The starting design is a nanobody (VHH) that sits against a mostly helical surface of its target, an N-terminal domain-containing lysozyme inhibitor LprI protein from Rahnella.

Target sequence: MKTFTAILSLALLTGTVHAEVCTQNEATAADLAIDNLSTWKAIYDNYTAYKQCDDGSIAEGNSEAIARMFADKWKETGKLQSLIDRDPTFEEYVLRHIDSTLDTDDLTQIAKLSSHSCPTRNKPFCSKLFAAVQAVEKQD

Starting nanobody: QLQLVESGGGLVQAGGSMRLSCAASGSPSTPESGWHRQAPGKQRELVAAIFGRLIVYDDSVKGRFTISRDNTKNTVYLQMNSLKVEDTAVYYCARIVLSDGLKIYWGQGTQVTVSS

Modelled complex:
Amino acid sequence: MKTFTAILSLALLTGTVHAEVCTQNEATAADLAIDNLSTWKAIYDNYTAYKQCDDGSIAEGNSEAIARMFADKWKETGKLQSLIDRDPTFEEYVLRHIDSTLDTDDLTQIAKLSSHSCPTRNKPFCSKLFAAVQAVEKQD
Amino acid sequence: QLQLVESGGGLVQAGGSMRLSCAASGSPSTPESGWHRQAPGKQRELVAAIFGRLIVYDDSVKGRFTISRDNTKNTVYLQMNSLKVEDTAVYYCARIVLSDGLKIYWGQGTQVTVSS
Repeated sequence: MKTFTAILSLALLTGTVHAEVCTQNEATAADLAIDNLSTWKAIYDNYTAYKQCDDGSIAEGNSEAIARMFADKWKETGKLQSLIDRDPTFEEYVLRHIDSTLDTDDLTQIAKLSSHSCPTRNKPFCSKLFAAVQAVEKQD
Repeated sequence: QLQLVESGGGLVQAGGSMRLSCAASGSPSTPESGWHRQAPGKQRELVAAIFGRLIVYDDSVKGRFTISRDNTKNTVYLQMNSLKVEDTAVYYCARIVLSDGLKIYWGQGTQVTVSS
């Protein structure tokens, strides 16, 4: 039977329960996972497992993967929308990876796609994506 | 309400140059501006756009056309060099208003005709 709660009590033990800190093993795994982020589902699963490690070079790798999805696989944005609909906090994660580490050519392509190639059902997201690109441009 | 007025079109020989202007009045200023064109029998296509510091060109005009803006005059320009007959179209300026879900506001259009 389970439901036991003994594991829950570990939450009060330190460092347990909410992995707010990225461990060295998690950082290594997150870094290795970057090479496999070629679908929105993979990016989402990576977010759920390793968002606490999203800093430094890992964050740059996540940003590159997200930019590749938008710039090279724009047709997949409907799949992204489905994930956001189920987990709205994922939207903020995706949008904050539109940042100054991205190649200017990618930022330009994302601005073009979000403003001129956005399916009607995705327009609210495209507006936020375009705004994220514009925010990078204003950080001069 | 945002109002856009294009000027500068006309007839030019192939290899020539022309500059289009698009002055905006009304509504808060936005830096997101573009030029589109529509040739007879074709769909309207993006020619060039400015999104903040980012500039995009259609491949067919890259290296020949330059988009720029003068914020003090709220005016966007399209400098068109090395014009070809296939550049013949009605050119429309556009402004993108983010607060309205990326609504695009259009000018009335100006004819550019490139003769051989």

Residues are numbered sequentially along each chain, not by an antibody scheme. All structures and effects described here come from computational prediction of the interface, not from measurement.

In the binder's CDR2, F51 lies against target A111, K112, H116 and F130. Binder R53 forms salt bridges with target E137 and D140 and a hydrogen bond to the E137 backbone. Binder L54 meets target L107, T108 and E137, and binder V56 also touches T108. From CDR3, L98 and L102 together cover target S115, C126, S127, F130 and A131. CDR1 residue E32 rests on target F130 and Q134, and framework L46 on target K112.

Each substitution is made in the parent, meaning the best binder so far.

## Variant 1

What does F51Q, an aromatic-to-amide change in CDR2, do?

Prediction: F51Q is predicted to destabilize the complex. The parent's ring contacts target A111, K112, H116 and F130, whereas the variant has no reliable pose. A polar amide probably suits this largely nonpolar patch poorly.

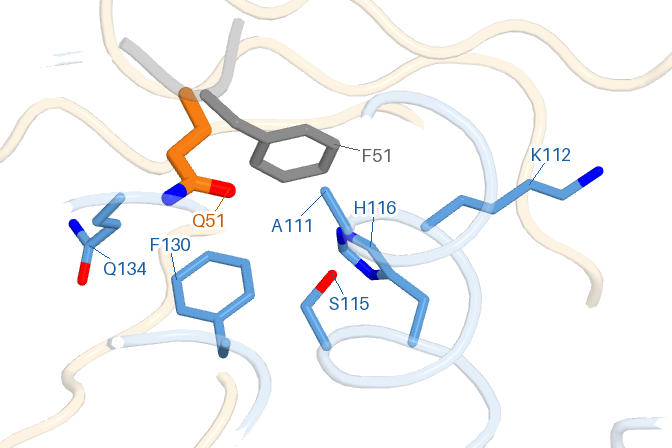
F51Q is shown with the old side chain gray, the new one orange and target residues, including A111 and F130, blue. The close-ups each come from a single predicted structure, whose polar contacts are dashed; the text follows the consensus of the predictions, so the two can differ.

## Variant 2

How does the complex respond to R53Y in CDR2?

Prediction: Predicted binding is weaker. Arginine pairs with target E137 and D140, and with tyrosine the binder cannot be placed confidently. Either the lost charge or the rigid ring could be responsible.

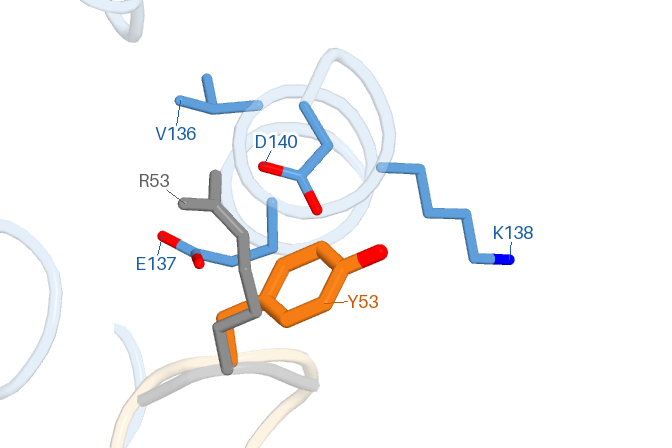
R53Y is laid onto the parent's pose near target E137 and D140.

## Variant 3

What if the same position takes another positive residue, through R53K?

Prediction: R53K also weakens predicted binding. No dependable pose emerges to show whether lysine reaches target E137 and D140. Charge alone seems insufficient in this parent, perhaps because arginine's branched tip can engage several partners at once.

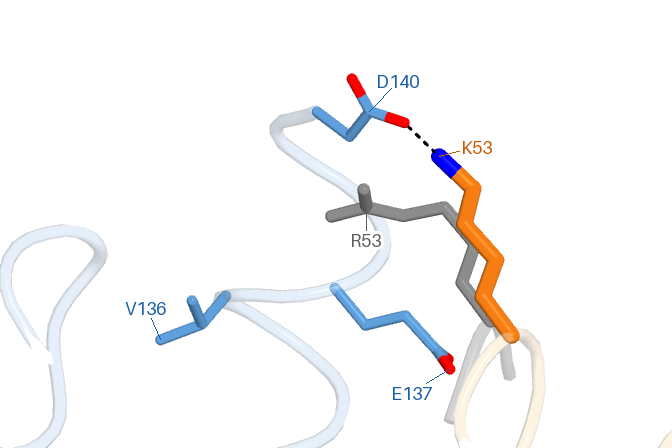
R53K appears beside target V136, E137 and D140.

## Variant 4

F51Y adds a hydroxyl to the CDR2 ring; what follows?

Prediction: The complex is expected to be less stable. The variant's placement is uncertain, but the hydroxyl may be hard to accommodate where phenylalanine meets target A111 and F130.

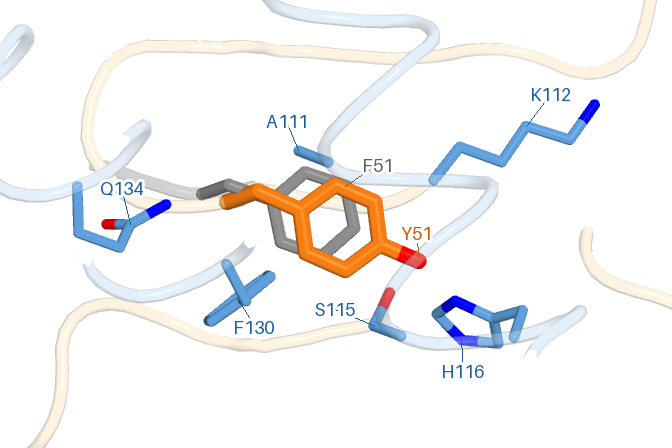
F51Y is overlaid on the parent's pose, with target A111, H116 and F130.

## Variant 5

How does the short amide of F51N fare in CDR2?

Prediction: Modelled binding weakens. The ring's contacts with target A111 and F130 give way to an ill-defined pose. Asparagine is plausibly too small and polar to cover them.

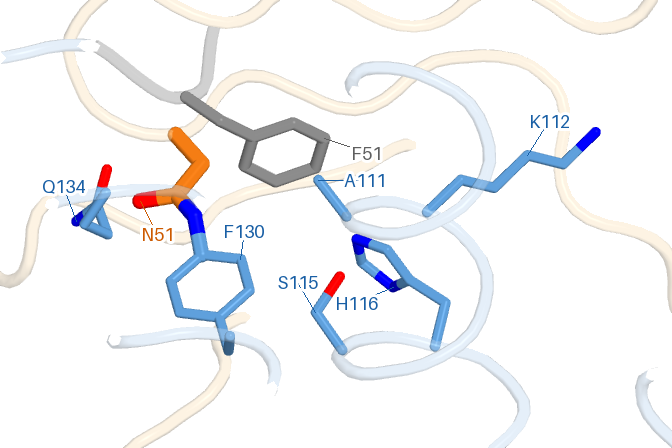
F51N is drawn among target A111, K112, H116 and F130.

## Variant 6

What is the effect of I104F, which puts a ring in CDR3?

Prediction: I104F is predicted to stabilize the complex. Isoleucine only grazes target S115 and H116, while phenylalanine settles against both, probably because its longer, flat side chain closes a gap. This variant becomes the parent.

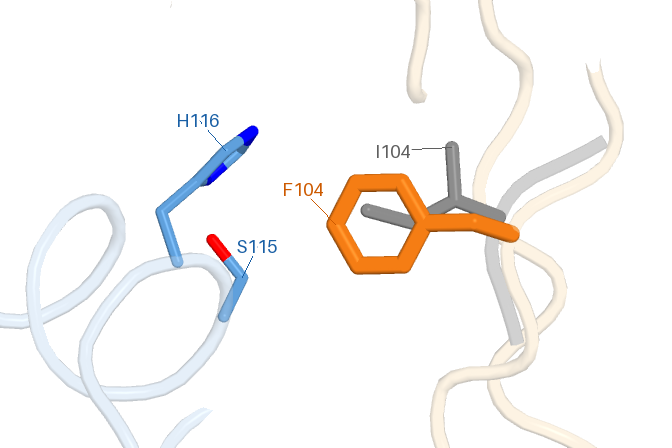
I104F is shown next to target S115 and H116.

## Variant 7

Does S29T, an extra methyl group in CDR1, matter?

Prediction: Predicted binding is essentially unchanged. Neither serine nor threonine keeps steady contact with the target, which likely explains why. Binder R53 loses its hydrogen bond to the target E137 backbone at no evident cost. S29T is not kept.

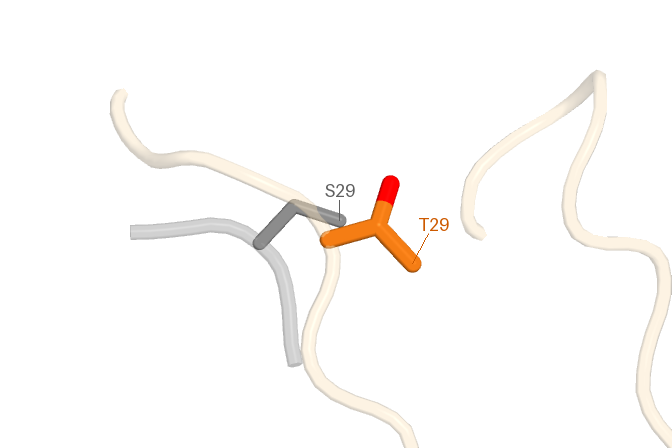
S29T is shown with no target residue near enough to draw.

## Variant 8

What happens when F51H puts an imidazole ring in CDR2?

Prediction: Predicted binding is much weaker, and the binder finds no convincing position. Histidine is more polar than the phenylalanine that covers target A111 and F130, suggesting that aromatic character alone does not satisfy this patch.

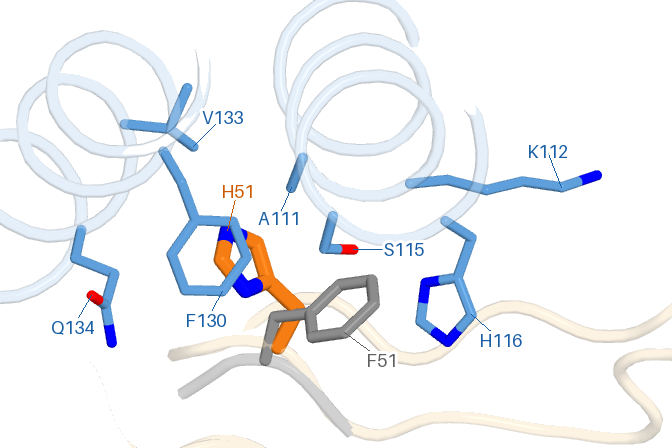
F51H is superimposed on the parent's pose near target A111, H116 and F130.

## Variant 9

How does an aliphatic side chain, introduced by F51L, perform there?

Prediction: F51L strengthens predicted binding. Leucine retains target A111 and F130 but gives up K112 and H116, while binder V56 gains contact with K112. Binder E32 loses its hydrogen bond and packing with target Q134, and binder R53 its salt bridge with target E137. A compact hydrophobe may let the interface seat better, though the contacts alone do not explain the gain. The parent now carries F51L/I104F.

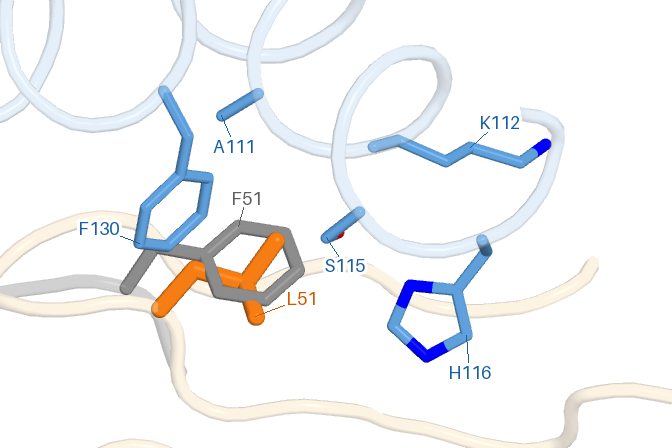
F51L appears with target A111, K112, H116 and F130.

## Variant 10

What does R53K do in the CDR2 of this parent?

Prediction: Computed binding stays about the same. Lysine preserves the hydrogen bond to the target E137 backbone, though not arginine's packing on that residue. Arginine makes no salt bridges in this parent, which may be why a previously costly swap is now tolerated. The parent keeps R53.

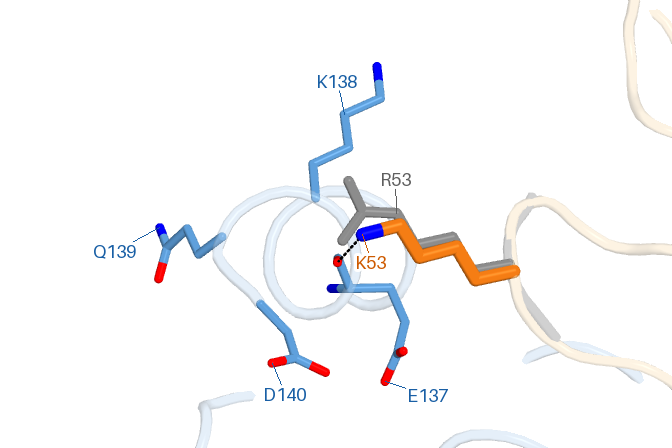
R53K is drawn beside target E137, K138, Q139 and D140.

## Variant 11

What comes of F104L, a ring-to-chain exchange in CDR3?

Prediction: F104L is predicted to destabilize the complex severely. Phenylalanine lies against target S115 and H116, but leucine leaves the pose unresolved. Since isoleucine also does less well, the ring's reach or flat face probably matters.

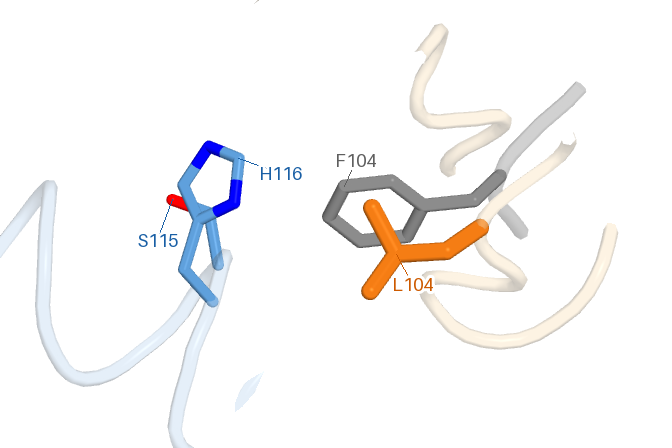
F104L is shown alongside target S115 and H116.

## Variant 12

How does L54S, which places a small polar residue in CDR2, affect the complex?

Prediction: Expected binding falls sharply. Leucine leans on target E137, and the serine variant has no trustworthy pose. Lost nonpolar bulk may undermine that packing or the loop's shape.

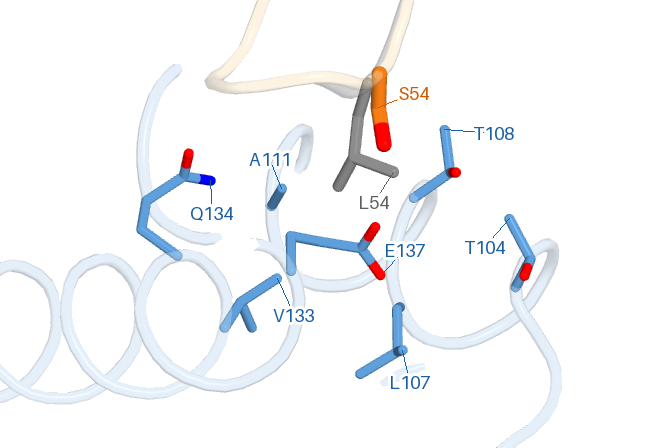
L54S is laid onto the parent's pose near target L107, T108 and E137.

## Variant 13

What does I96Y, an aromatic substitution in CDR3, bring?

Prediction: Modelled binding is far weaker. Isoleucine only brushes target S115 and H116, and with tyrosine no clear arrangement is found. Such light contact does not explain the loss, though the larger side chain may crowd its neighbours.

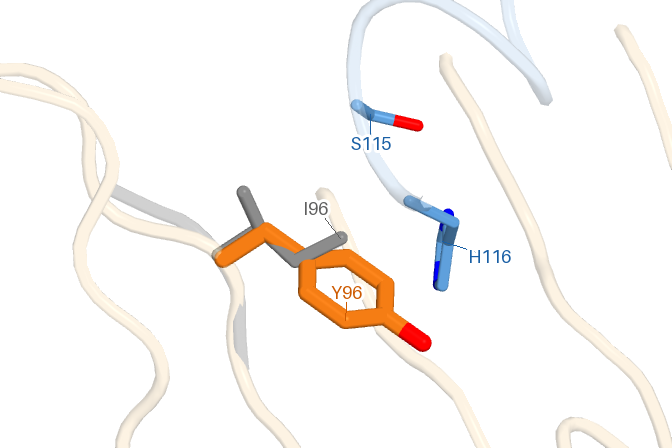
I96Y is overlaid on the parent's pose beside target S115 and H116.

## Variant 14

V56Q puts a longer, polar side chain in CDR2; with what result?

Prediction: V56Q is predicted to destabilize the complex greatly. Valine rests against target K112, whereas the variant cannot be positioned reliably. Lysine has a hydrocarbon stem, which plausibly favors a small nonpolar partner.

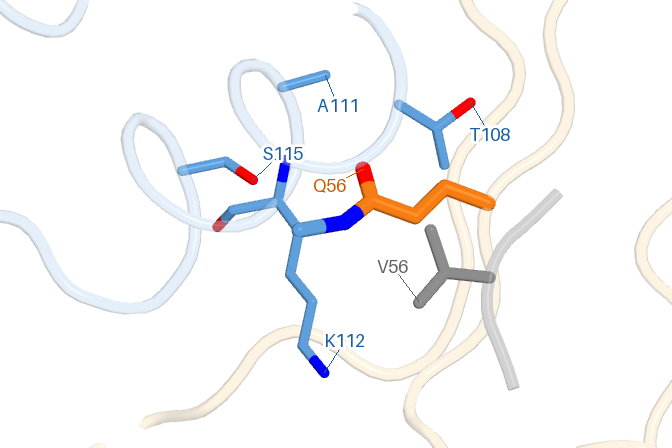
V56Q appears near target T108, A111, K112 and S115.

## Variant 15

What happens when G101L adds a side chain in CDR3?

Prediction: Predicted binding is stronger. Glycine scarcely reaches target K123 and S127, while leucine packs against K123, probably along its hydrocarbon portion. G101L joins F51L/I104F in the parent.

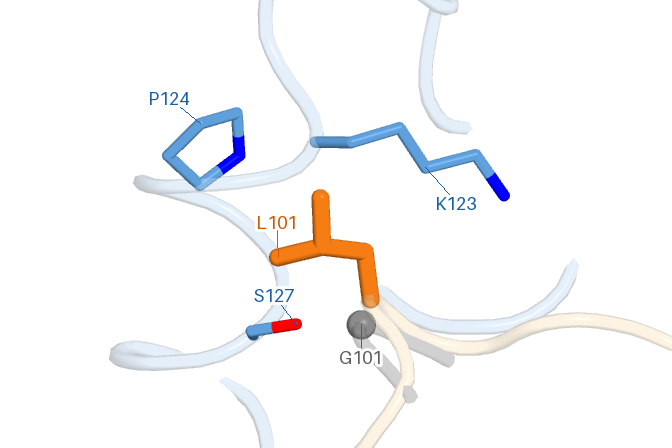
G101L is drawn with target K123, P124 and S127.

## Variant 16

How does this parent respond to L51Q in CDR2?

Prediction: L51Q makes predicted binding much weaker. Leucine contacts target A111 and F130, and its backbone hydrogen-bonds to target Q134; glutamine yields no settled pose. The two are similar in size, so polarity is the likely problem.

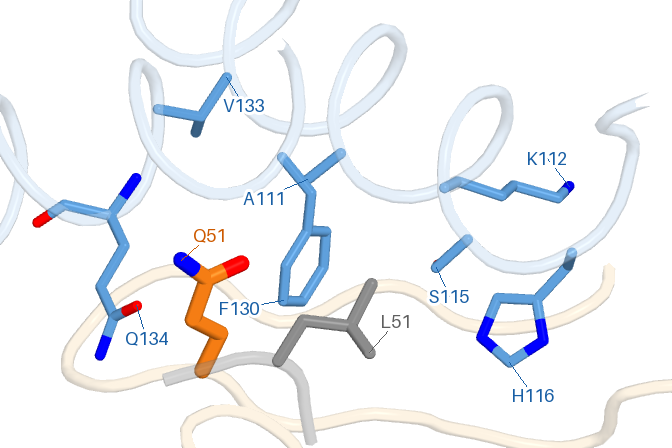
L51Q is shown among target A111, F130 and Q134.

## The resulting design

The best design overall is F51L/G101L/I104F. Its predicted binding is far stronger than the starting design's, and its interface is modelled with confidence.

Final nanobody: QLQLVESGGGLVQAGGSMRLSCAASGSPSTPESGWHRQAPGKQRELVAAILGRLIVYDDSVKGRFTISRDNTKNTVYLQMNSLKVEDTAVYYCARIVLSDLLKFYWGQGTQVTVSS

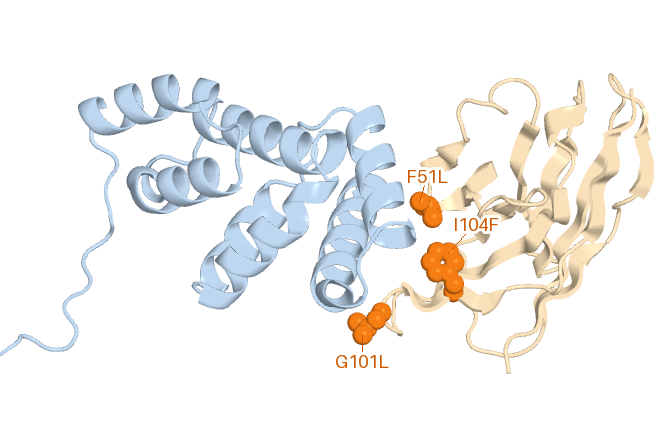
The whole complex is shown with the target pale blue, the binder pale orange and the side chains of F51L/G101L/I104F as orange spheres.

## What this target wants

The predictions favor well-fitted nonpolar side chains along the target's helices. At binder position 51, facing target A111 and F130, leucine does best and phenylalanine comes next. Binder position 104 favors phenylalanine against target S115 and H116, and position 101 favors leucine over glycine beside target K123.

Binder L54 and V56 appear to need their hydrophobic side chains, which meet target E137 and K112 respectively. Binder R53 hydrogen-bonds to the target E137 backbone, and lysine matches it in the F51L/I104F background but not in the starting one. Binder E32, L98 and L102 also gather on target F130, and binder L46 meets target K112 and H116, but no variant tests them.

The predictions disfavor polar groups at binder positions 51, 54 and 56, tyrosine at 53 or 96, and an aliphatic residue at 104. Shape has to be judged site by site: replacing phenylalanine with leucine strengthens predicted binding at 51 and greatly weakens it at 104.